Side-chain swaps in a nanobody directed at a Lentisphaera CBM-cenC domain-containing protein

The surface that the nanobody covered on its target, a CBM-cenC domain-containing protein from Lentisphaera, consisted mostly of loops, with some strand residues and a short helical stretch. Aromatic and aliphatic side chains lay there among acidic and basic ones.

Target sequence: MRLLTLFMAVLFMANSSFAKELFKDPSFKKFKDYWWVKPHNEYESYKPVIKKGVFSVTTKHTSESHYYGLVGPVDLREGKKYLLTFEMNCDGQGMVNICARTTKKESGKKGRNKNKAKTKNKLVTLGLAHKEKDLQSGWKKYTCEFTATENPNSDQVPSIKILIGEFQGTVEIRNMSLKENSGGDAGGKKGKVTVTDI

Starting nanobody sequence: QVQLVETGGGLVQPGGSLKLSCAASGSDDGEYVRGWYRQAPGKQRELVATMIGKYVRNSEDSVKGRFTISRDNAKNTVYLQMNSLKPEDTAVYYCNAHDLDDPAESYWGQGTQVTVSS

The predicted pose of the binder on its target:
Amino acid sequence: MRLLTLFMAVLFMANSSFAKELFKDPSFKKFKDYWWVKPHNEYESYKPVIKKGVFSVTTKHTSESHYYGLVGPVDLREGKKYLLTFEMNCDGQGMVNICARTTKKESGKKGRNKNKAKTKNKLVTLGLAHKEKDLQSGWKKYTCEFTATENPNSDQVPSIKILIGEFQGTVEIRNMSLKENSGGDAGGKKGKVTVTDI
Amino acid sequence: QVQLVETGGGLVQPGGSLKLSCAASGSDDGEYVRGWYRQAPGKQRELVATMIGKYVRNSEDSVKGRFTISRDNAKNTVYLQMNSLKPEDTAVYYCNAHDLDDPAESYWGQGTQVTVSS
């Protein structure tokens, strides 16, 4: 057991060191090209700032929109295991949602109104859904292991999302990384998230 | 309300090149996923390439390396550079804009015909 555990830990670290970075802009050097803060129109007054590779936003009021946050498009393939890491500093109160999502178009109704068939969208979790409620100030490292589930609509772009709409205060995020994690343990349907002090 | 206008289609010989343009008018261009789709006669419309900002996603291996999506933010215009064209690339090409989080809010151009034949 101890020898096997050490062997697995060494293999995991070696694989992580050689795995290709899947984010196109992990250090926020070209933020407007590869990252979004959504929903844009509802929260423009918050005015997120990127400075020296750190994404920062401060809210003065509790937002009721749990969809507000940092969005990073990335191609997640069904059945592949991933390791997401980032550092975050939360000074305030509330909850942060760390997830991988896409949108599924629901088929129109079978007996559709011939002129009114509308596609409805449904949010689909892609194997990572973590609500962090034990937020303390200071930089922490978030290590998220997950297996991507089926993307039911190939026209939609999967995304990593760090949603902060239910947090009041200042959130800072840096050092995003996403890599394949073929040797890792992905946890259950919501992934496994470990938070460590830096 | 976004309006999209495609230009640049036409008749070309196999092995040739075309560059399609999709100009957008109306509000916000940075919040939308912009894409090119094509529909050959008797077939379903299929995704060719999408981008948001500079993130690019190609959905077809058969166009990979031959077709390149790009954008000019100052002109609010998205392009599709098509090289090494084959007869099977013959289709009506449509551009699309939709919200990253709400793809039901989506806008289509009228389409531009691309015909590849000798």

Every structure and binding effect described here was predicted by computation, and none was measured. Residues were numbered sequentially along each chain, not by an antibody scheme. At each step a script made one or more swaps in the incumbent, the best nanobody so far, and the variant was compared with it.

Step 1, R57D in CDR2, was inferior by the score. The arginine had formed a salt bridge with target D75, hydrogen-bonded to the backbone of target S154 and Q156, and rested against target P158. The variant could not be placed reliably, plausibly because a short acid now faced another acid.

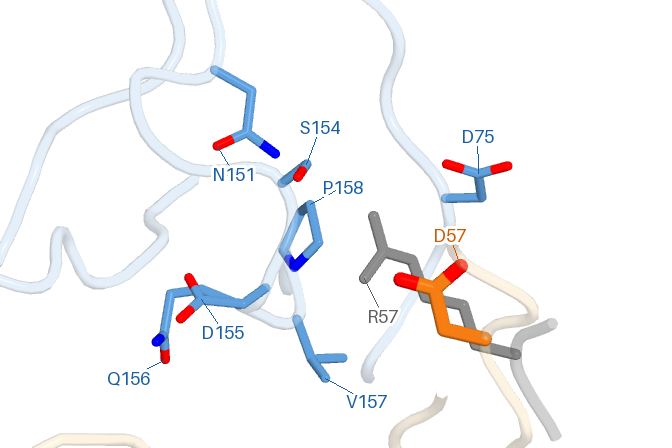
R57D is shown with the old side chain in gray, the new one in orange and target residues, including D75, S154, Q156 and P158, in blue. In every panel, a dashed line is a polar contact in that particular model; only those that persist from model to model count as bonds in the text.

Step 2 paired K54R with Y55H in CDR2 and also scored as inferior. Binder K54 had lain against target D33 and Y34, sharing a main-chain hydrogen bond with the former. Binder Y55 had contacted target Y34, P73, V74 and V157 and hydrogen-bonded to the backbone of target D75. No dependable pose emerged. Histidine may have been too polar for that largely apolar patch, but the swaps were not separated.

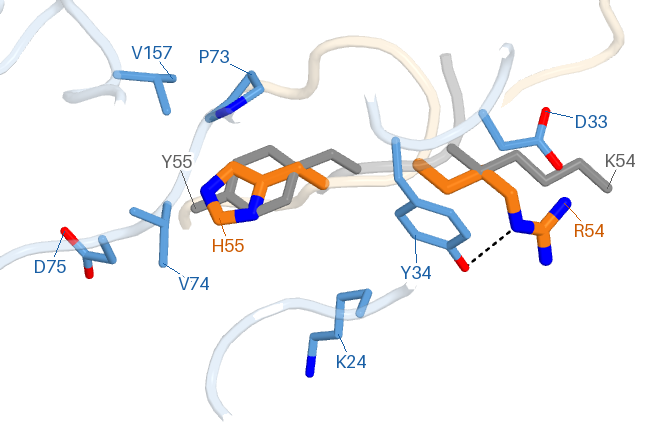
K54R and Y55H with target D33, Y34, P73, V74 and V157.

K54T alone, in step 3, gave a score inferior to the incumbent's and left the binding geometry uncertain. Threonine could in principle have kept the main-chain bond to target D33, so the loss may have reflected its branched shape or its shorter reach along target D33 and Y34.

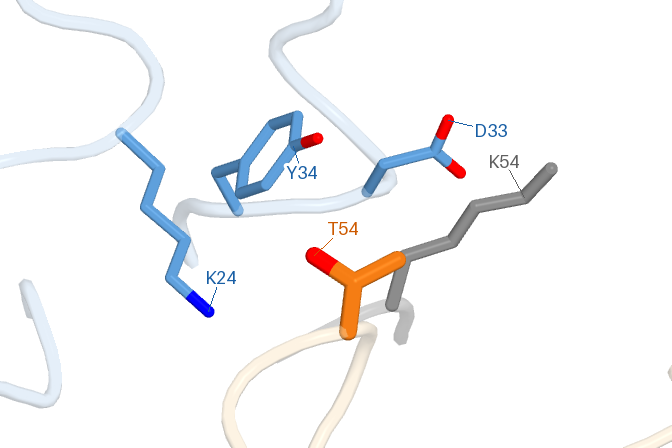
K54T beside target K24, D33 and Y34.

Step 4 introduced H98E in CDR3, which was far superior by the score and was carried forward. The histidine had only grazed target Q156, whereas the glutamate hydrogen-bonded to target T103 and N121 and formed a salt bridge with target K105. The nanobody shifted, bringing its Y37 against target K105 and its L100 against target W36 and K38, while its D101 lost a salt bridge to target K161. A nearly idle position had apparently become an anchor, with a carboxylate suited to the surrounding donors and positive charge.

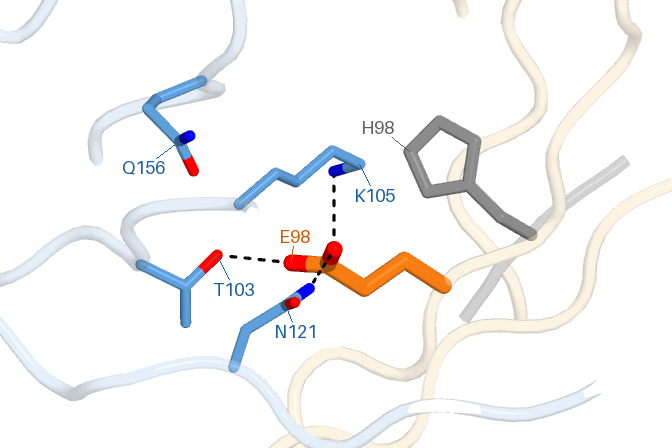
H98E among target T103, K105, N121 and Q156.

In step 5, the CDR3 swaps L100N and E105D together scored as far inferior. The leucine had covered target W36 and K38, and the glutamate had paired with target K118. The variant had no trustworthy pose. Lost hydrophobic cover, the shorter acid or both could have been responsible.

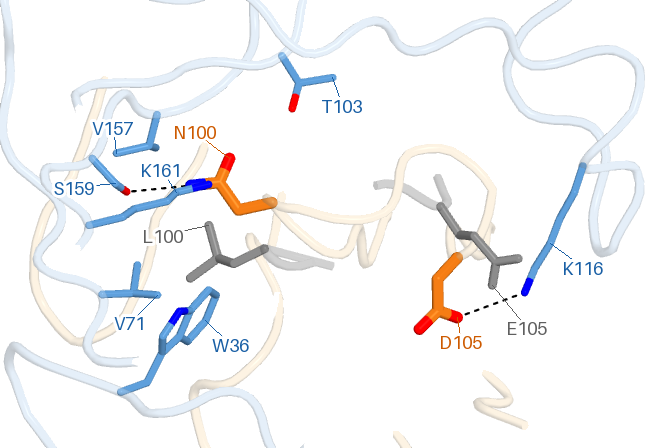
L100N and E105D with target residues including W36, T103, K116 and V157.

D101S, the CDR3 swap of step 6, was markedly inferior by the score. The aspartate had touched target P39 and formed a salt bridge with target K38, to which serine offered only a backbone hydrogen bond. Binder D102 took up a bridge to that lysine, evidently without making up the difference, and binder L47 lost contact with target D155.

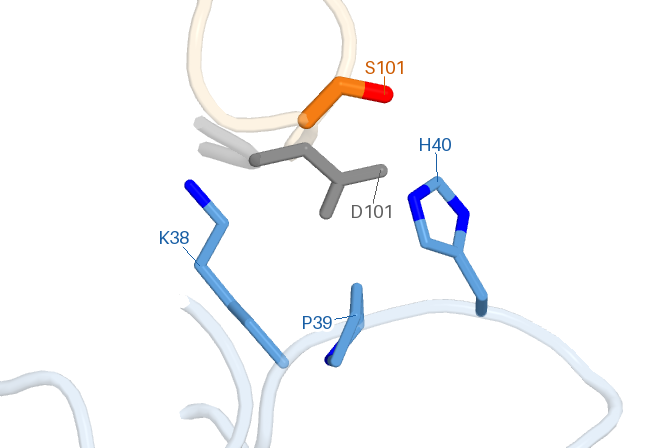
D101S next to target K38, P39 and H40.

Step 7 made the CDR2 swap G53S, and the score was far inferior. The glycine had made only marginal contact with target D33 and W36, and the serine variant could not be positioned with confidence. The contacts did not explain so large a loss.

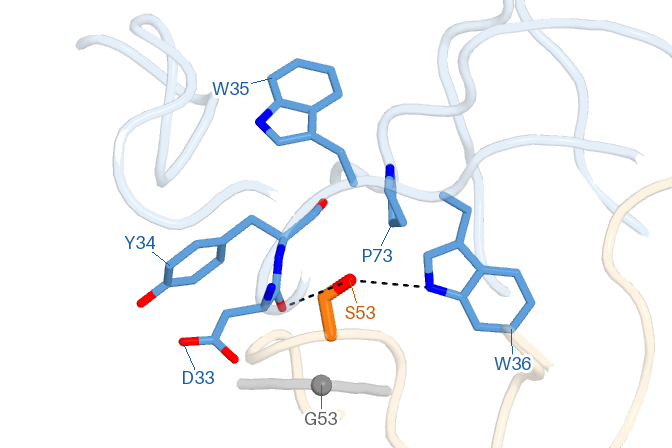
G53S near target D33, Y34, W35 and W36.

Step 8 combined I52T in CDR2 with E98Y in CDR3, a pair that proved far inferior by the score. Threonine retained the isoleucine's contacts with target W36 and P73. Tyrosine gave up the glutamate's bonds to target T103, K105 and N121, instead lying against target Q156 and bonding to the backbone of target V157. Binder R45 also came near the like charge of target K105. Loss of the acidic anchor seemed the likelier cause, although it was not isolated.

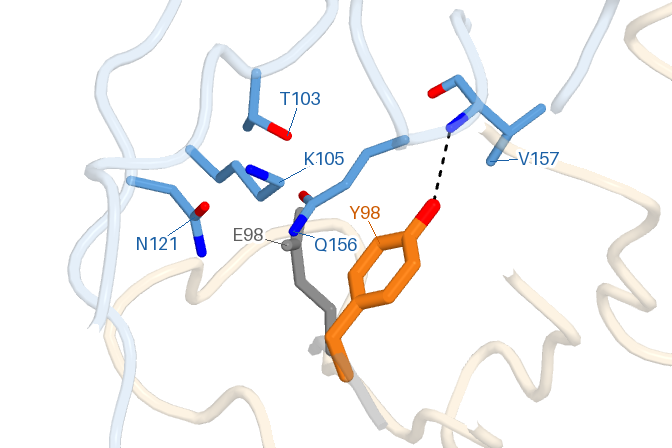
E98Y with target T103, K105, N121, Q156 and V157.

By the score, S106T in CDR3 was inferior at step 9. Threonine preserved the serine's main-chain bond with target T119 and added packing and a hydrogen bond to target N121. These apparent gains left the decline unexplained.

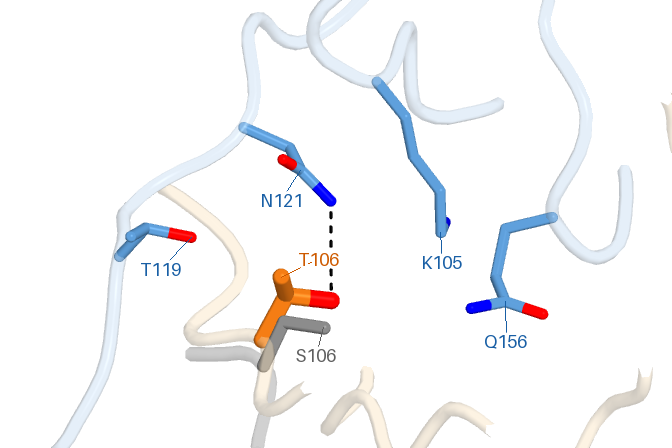
S106T beside target K105, T119 and N121.

Y55N in CDR2 and E105Y in CDR3, made together in step 10, yielded a greatly inferior score. They removed an aromatic ring from target P73, V74 and V157 and an acid from target K118, and no reliable complex was predicted. A small polar amide would probably cover the apolar patch poorly, though either swap could have contributed.

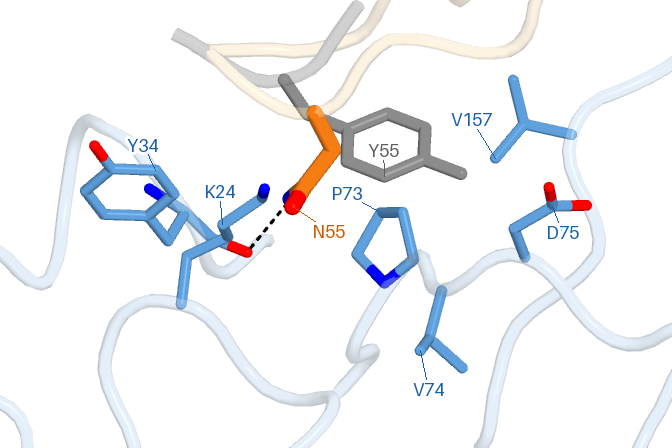
Y55N with target Y34, P73, V74, D75 and V157.

Step 11, Y55F, was superior by the score and produced the next incumbent. Without the hydroxyl, the hydrogen bond to the backbone of target D75 disappeared, but the ring lay against target Y34, P73, V74, D75 and V157. This suggested that the site rewarded the apolar ring more than the polar bond, consistent with the earlier pairs containing histidine or asparagine here.

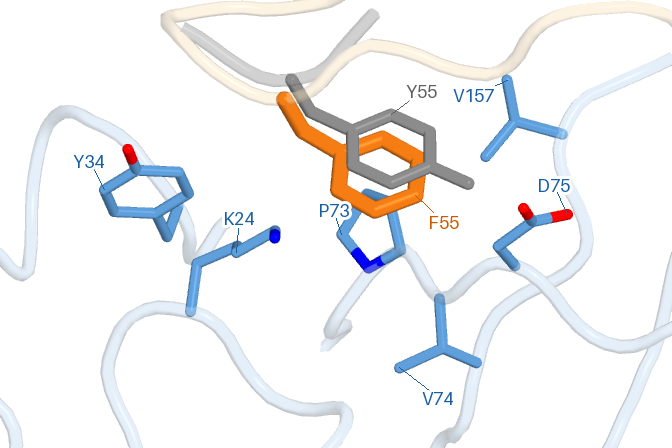
Y55F with target Y34, P73, V74, D75 and V157.

In step 12, R57L scored as far inferior. The arginine had bridged to target D75, contacted target P158 and bonded to the backbone of target L76, despite the nearby positive charge of target R77. Leucine could supply neither charge nor side-chain hydrogen bonds, and its pose remained unresolved.

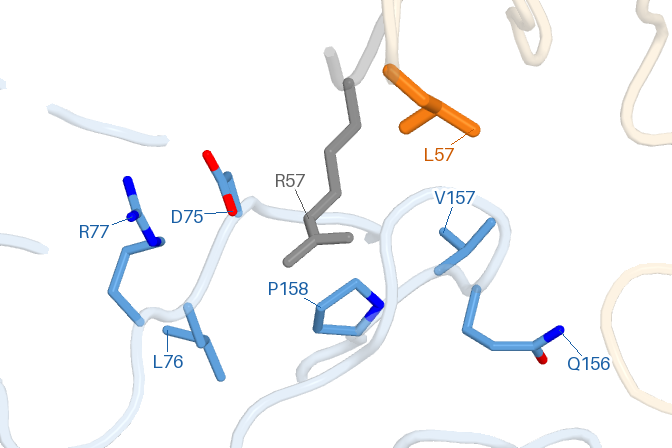
R57L near target D75, L76, R77 and P158.

Step 13 joined E31H in CDR1 to P103S in CDR3 and was about level with the incumbent by the score, so neither swap was kept. Histidine stayed against target H40 but lacked the glutamate's salt bridge with target K38. Serine exchanged the proline's contact with target K120 for a backbone hydrogen bond to target N121, and binder E60 gained a bridge to target R77. Gains and losses may have cancelled.

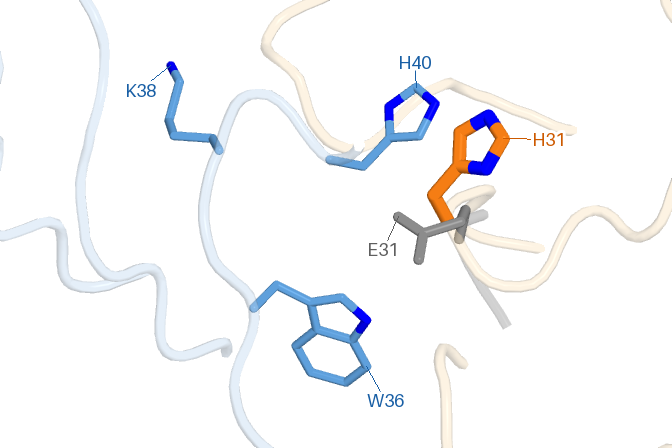
E31H beside target W36, K38 and H40.

The charge reversal E98K, in step 14, was far inferior by the score. Lysine lost the hydrogen bonds to target T103 and N121 and placed a like charge near target K105. Although it found a salt bridge with target D155, the nanobody shifted, and its Y37 and L100 left target K105 and K38, respectively. This single swap supported the inference that the site favored an acid.

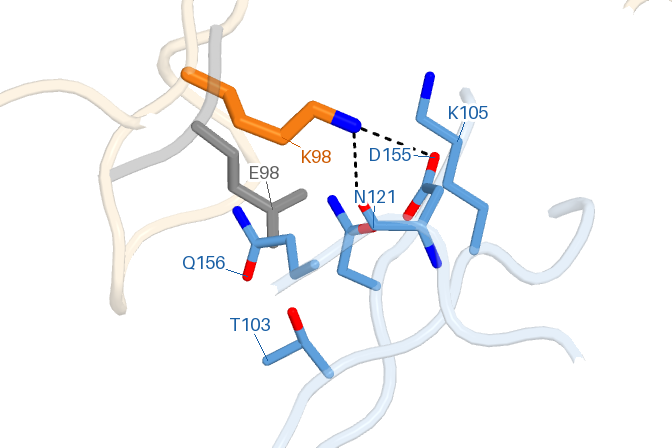
E98K among target T103, K105, N121 and D155.

Step 15 tested R57K, whose score was also far inferior. Lysine kept the salt bridge with target D75 and bonded to the backbone of target P152 and Q156, but lost the arginine's packing on target D75 and P158 and its bond to target L76. Positive charge alone thus appeared insufficient. Given the aspartate and leucine results, the flat, hydrogen-bonding guanidinium group probably mattered.

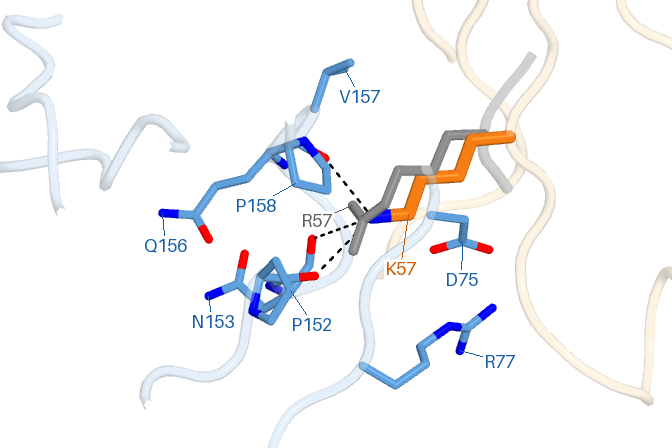
R57K with target D75, P152, Q156 and P158.

With G53A in step 16, the design was much inferior by the score. Alanine pressed against target D33, which glycine had scarcely reached. Elsewhere, binder G30 lost its backbone bond to target W36, and binder E31 and L100 lost their interactions with target K38. These indirect losses may have outweighed the new contact.

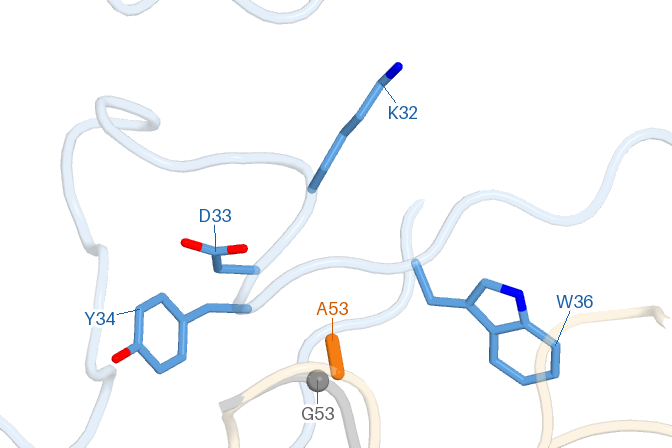
G53A near target K32, D33, Y34 and W36.

Step 17, V33P in CDR1, scored as inferior. Valine had rested on target Q156 and V157, whereas proline merely brushed the former, and binder G30 and E31 lost their bonds to target W36 and K38. Reduced packing or proline's constraint on the backbone could have accounted for this.

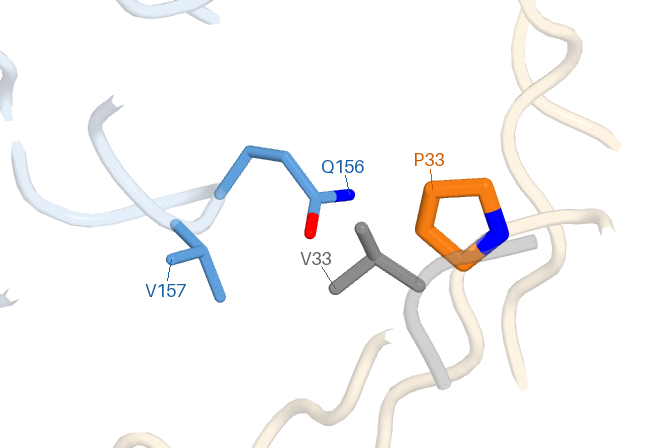
V33P beside target Q156 and V157.

Step 18 combined G53L with E105Y; the pair was superior by the score and was retained. Leucine made a contact with target D33 that had been marginal for glycine. Tyrosine gave up the salt bridge to target K118 but still lay along target K118 and K120, and gained a backbone hydrogen bond to target N121. Binder L100 and D101 newly engaged target H40, while binder G30 and E31 lost their bonds to target W36 and K38. Neither swap could be credited alone. Alanine had also touched target D33 and shed those CDR1 bonds, so these shared changes did not explain the opposite outcomes.

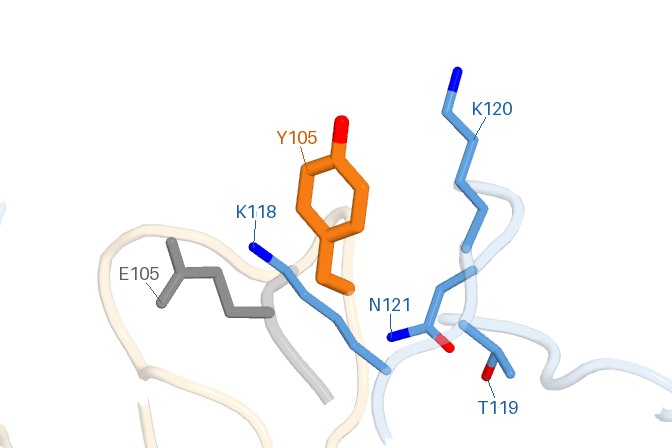
E105Y with target K118, T119, K120 and N121.

The best design overall carried G53L, Y55F, H98E and E105Y. It was far superior to the starting nanobody by the score, and its interface was predicted with confidence.

Final nanobody sequence: QVQLVETGGGLVQPGGSLKLSCAASGSDDGEYVRGWYRQAPGKQRELVATMILKFVRNSEDSVKGRFTISRDNAKNTVYLQMNSLKPEDTAVYYCNAEDLDDPAYSYWGQGTQVTVSS

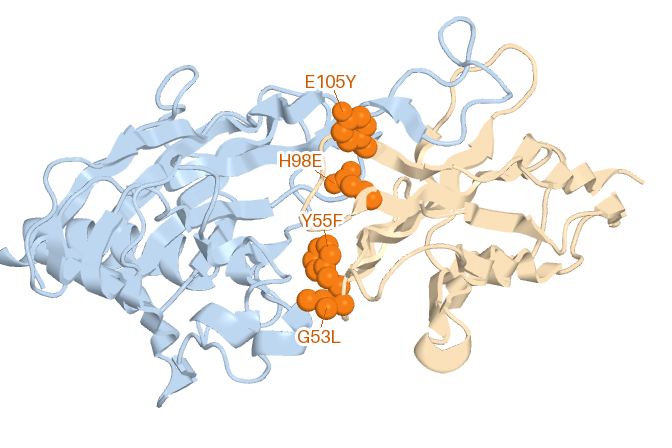
The whole final complex, with the target in pale blue, the binder in pale orange and the side chains that differ from the start as orange spheres.

Taken together, the predictions favored a binder that held this target through CDR2 and CDR3. In CDR3, the clearest preference was for glutamate at binder position 98, facing target T103, K105 and N121. Aspartate was preferred to serine at binder position 101, beside the target loop around P39, and serine to threonine at 106. Leucine at binder position 100 covered target W36, although it was tested only in a paired swap. In CDR2, the predictions favored an apolar aromatic ring at 55, against target P73, V74 and V157, arginine specifically at 57, against target D75, and lysine at 54, along target D33 and Y34. Leucine at binder position 53 and tyrosine at 105 were supported only as a pair. The choices to avoid in the binder, as modelled, were a positive charge at 98, aspartate, leucine or even lysine at 57, serine or alanine at 53, threonine at 54, proline at 33 and probably smaller polar side chains at 55.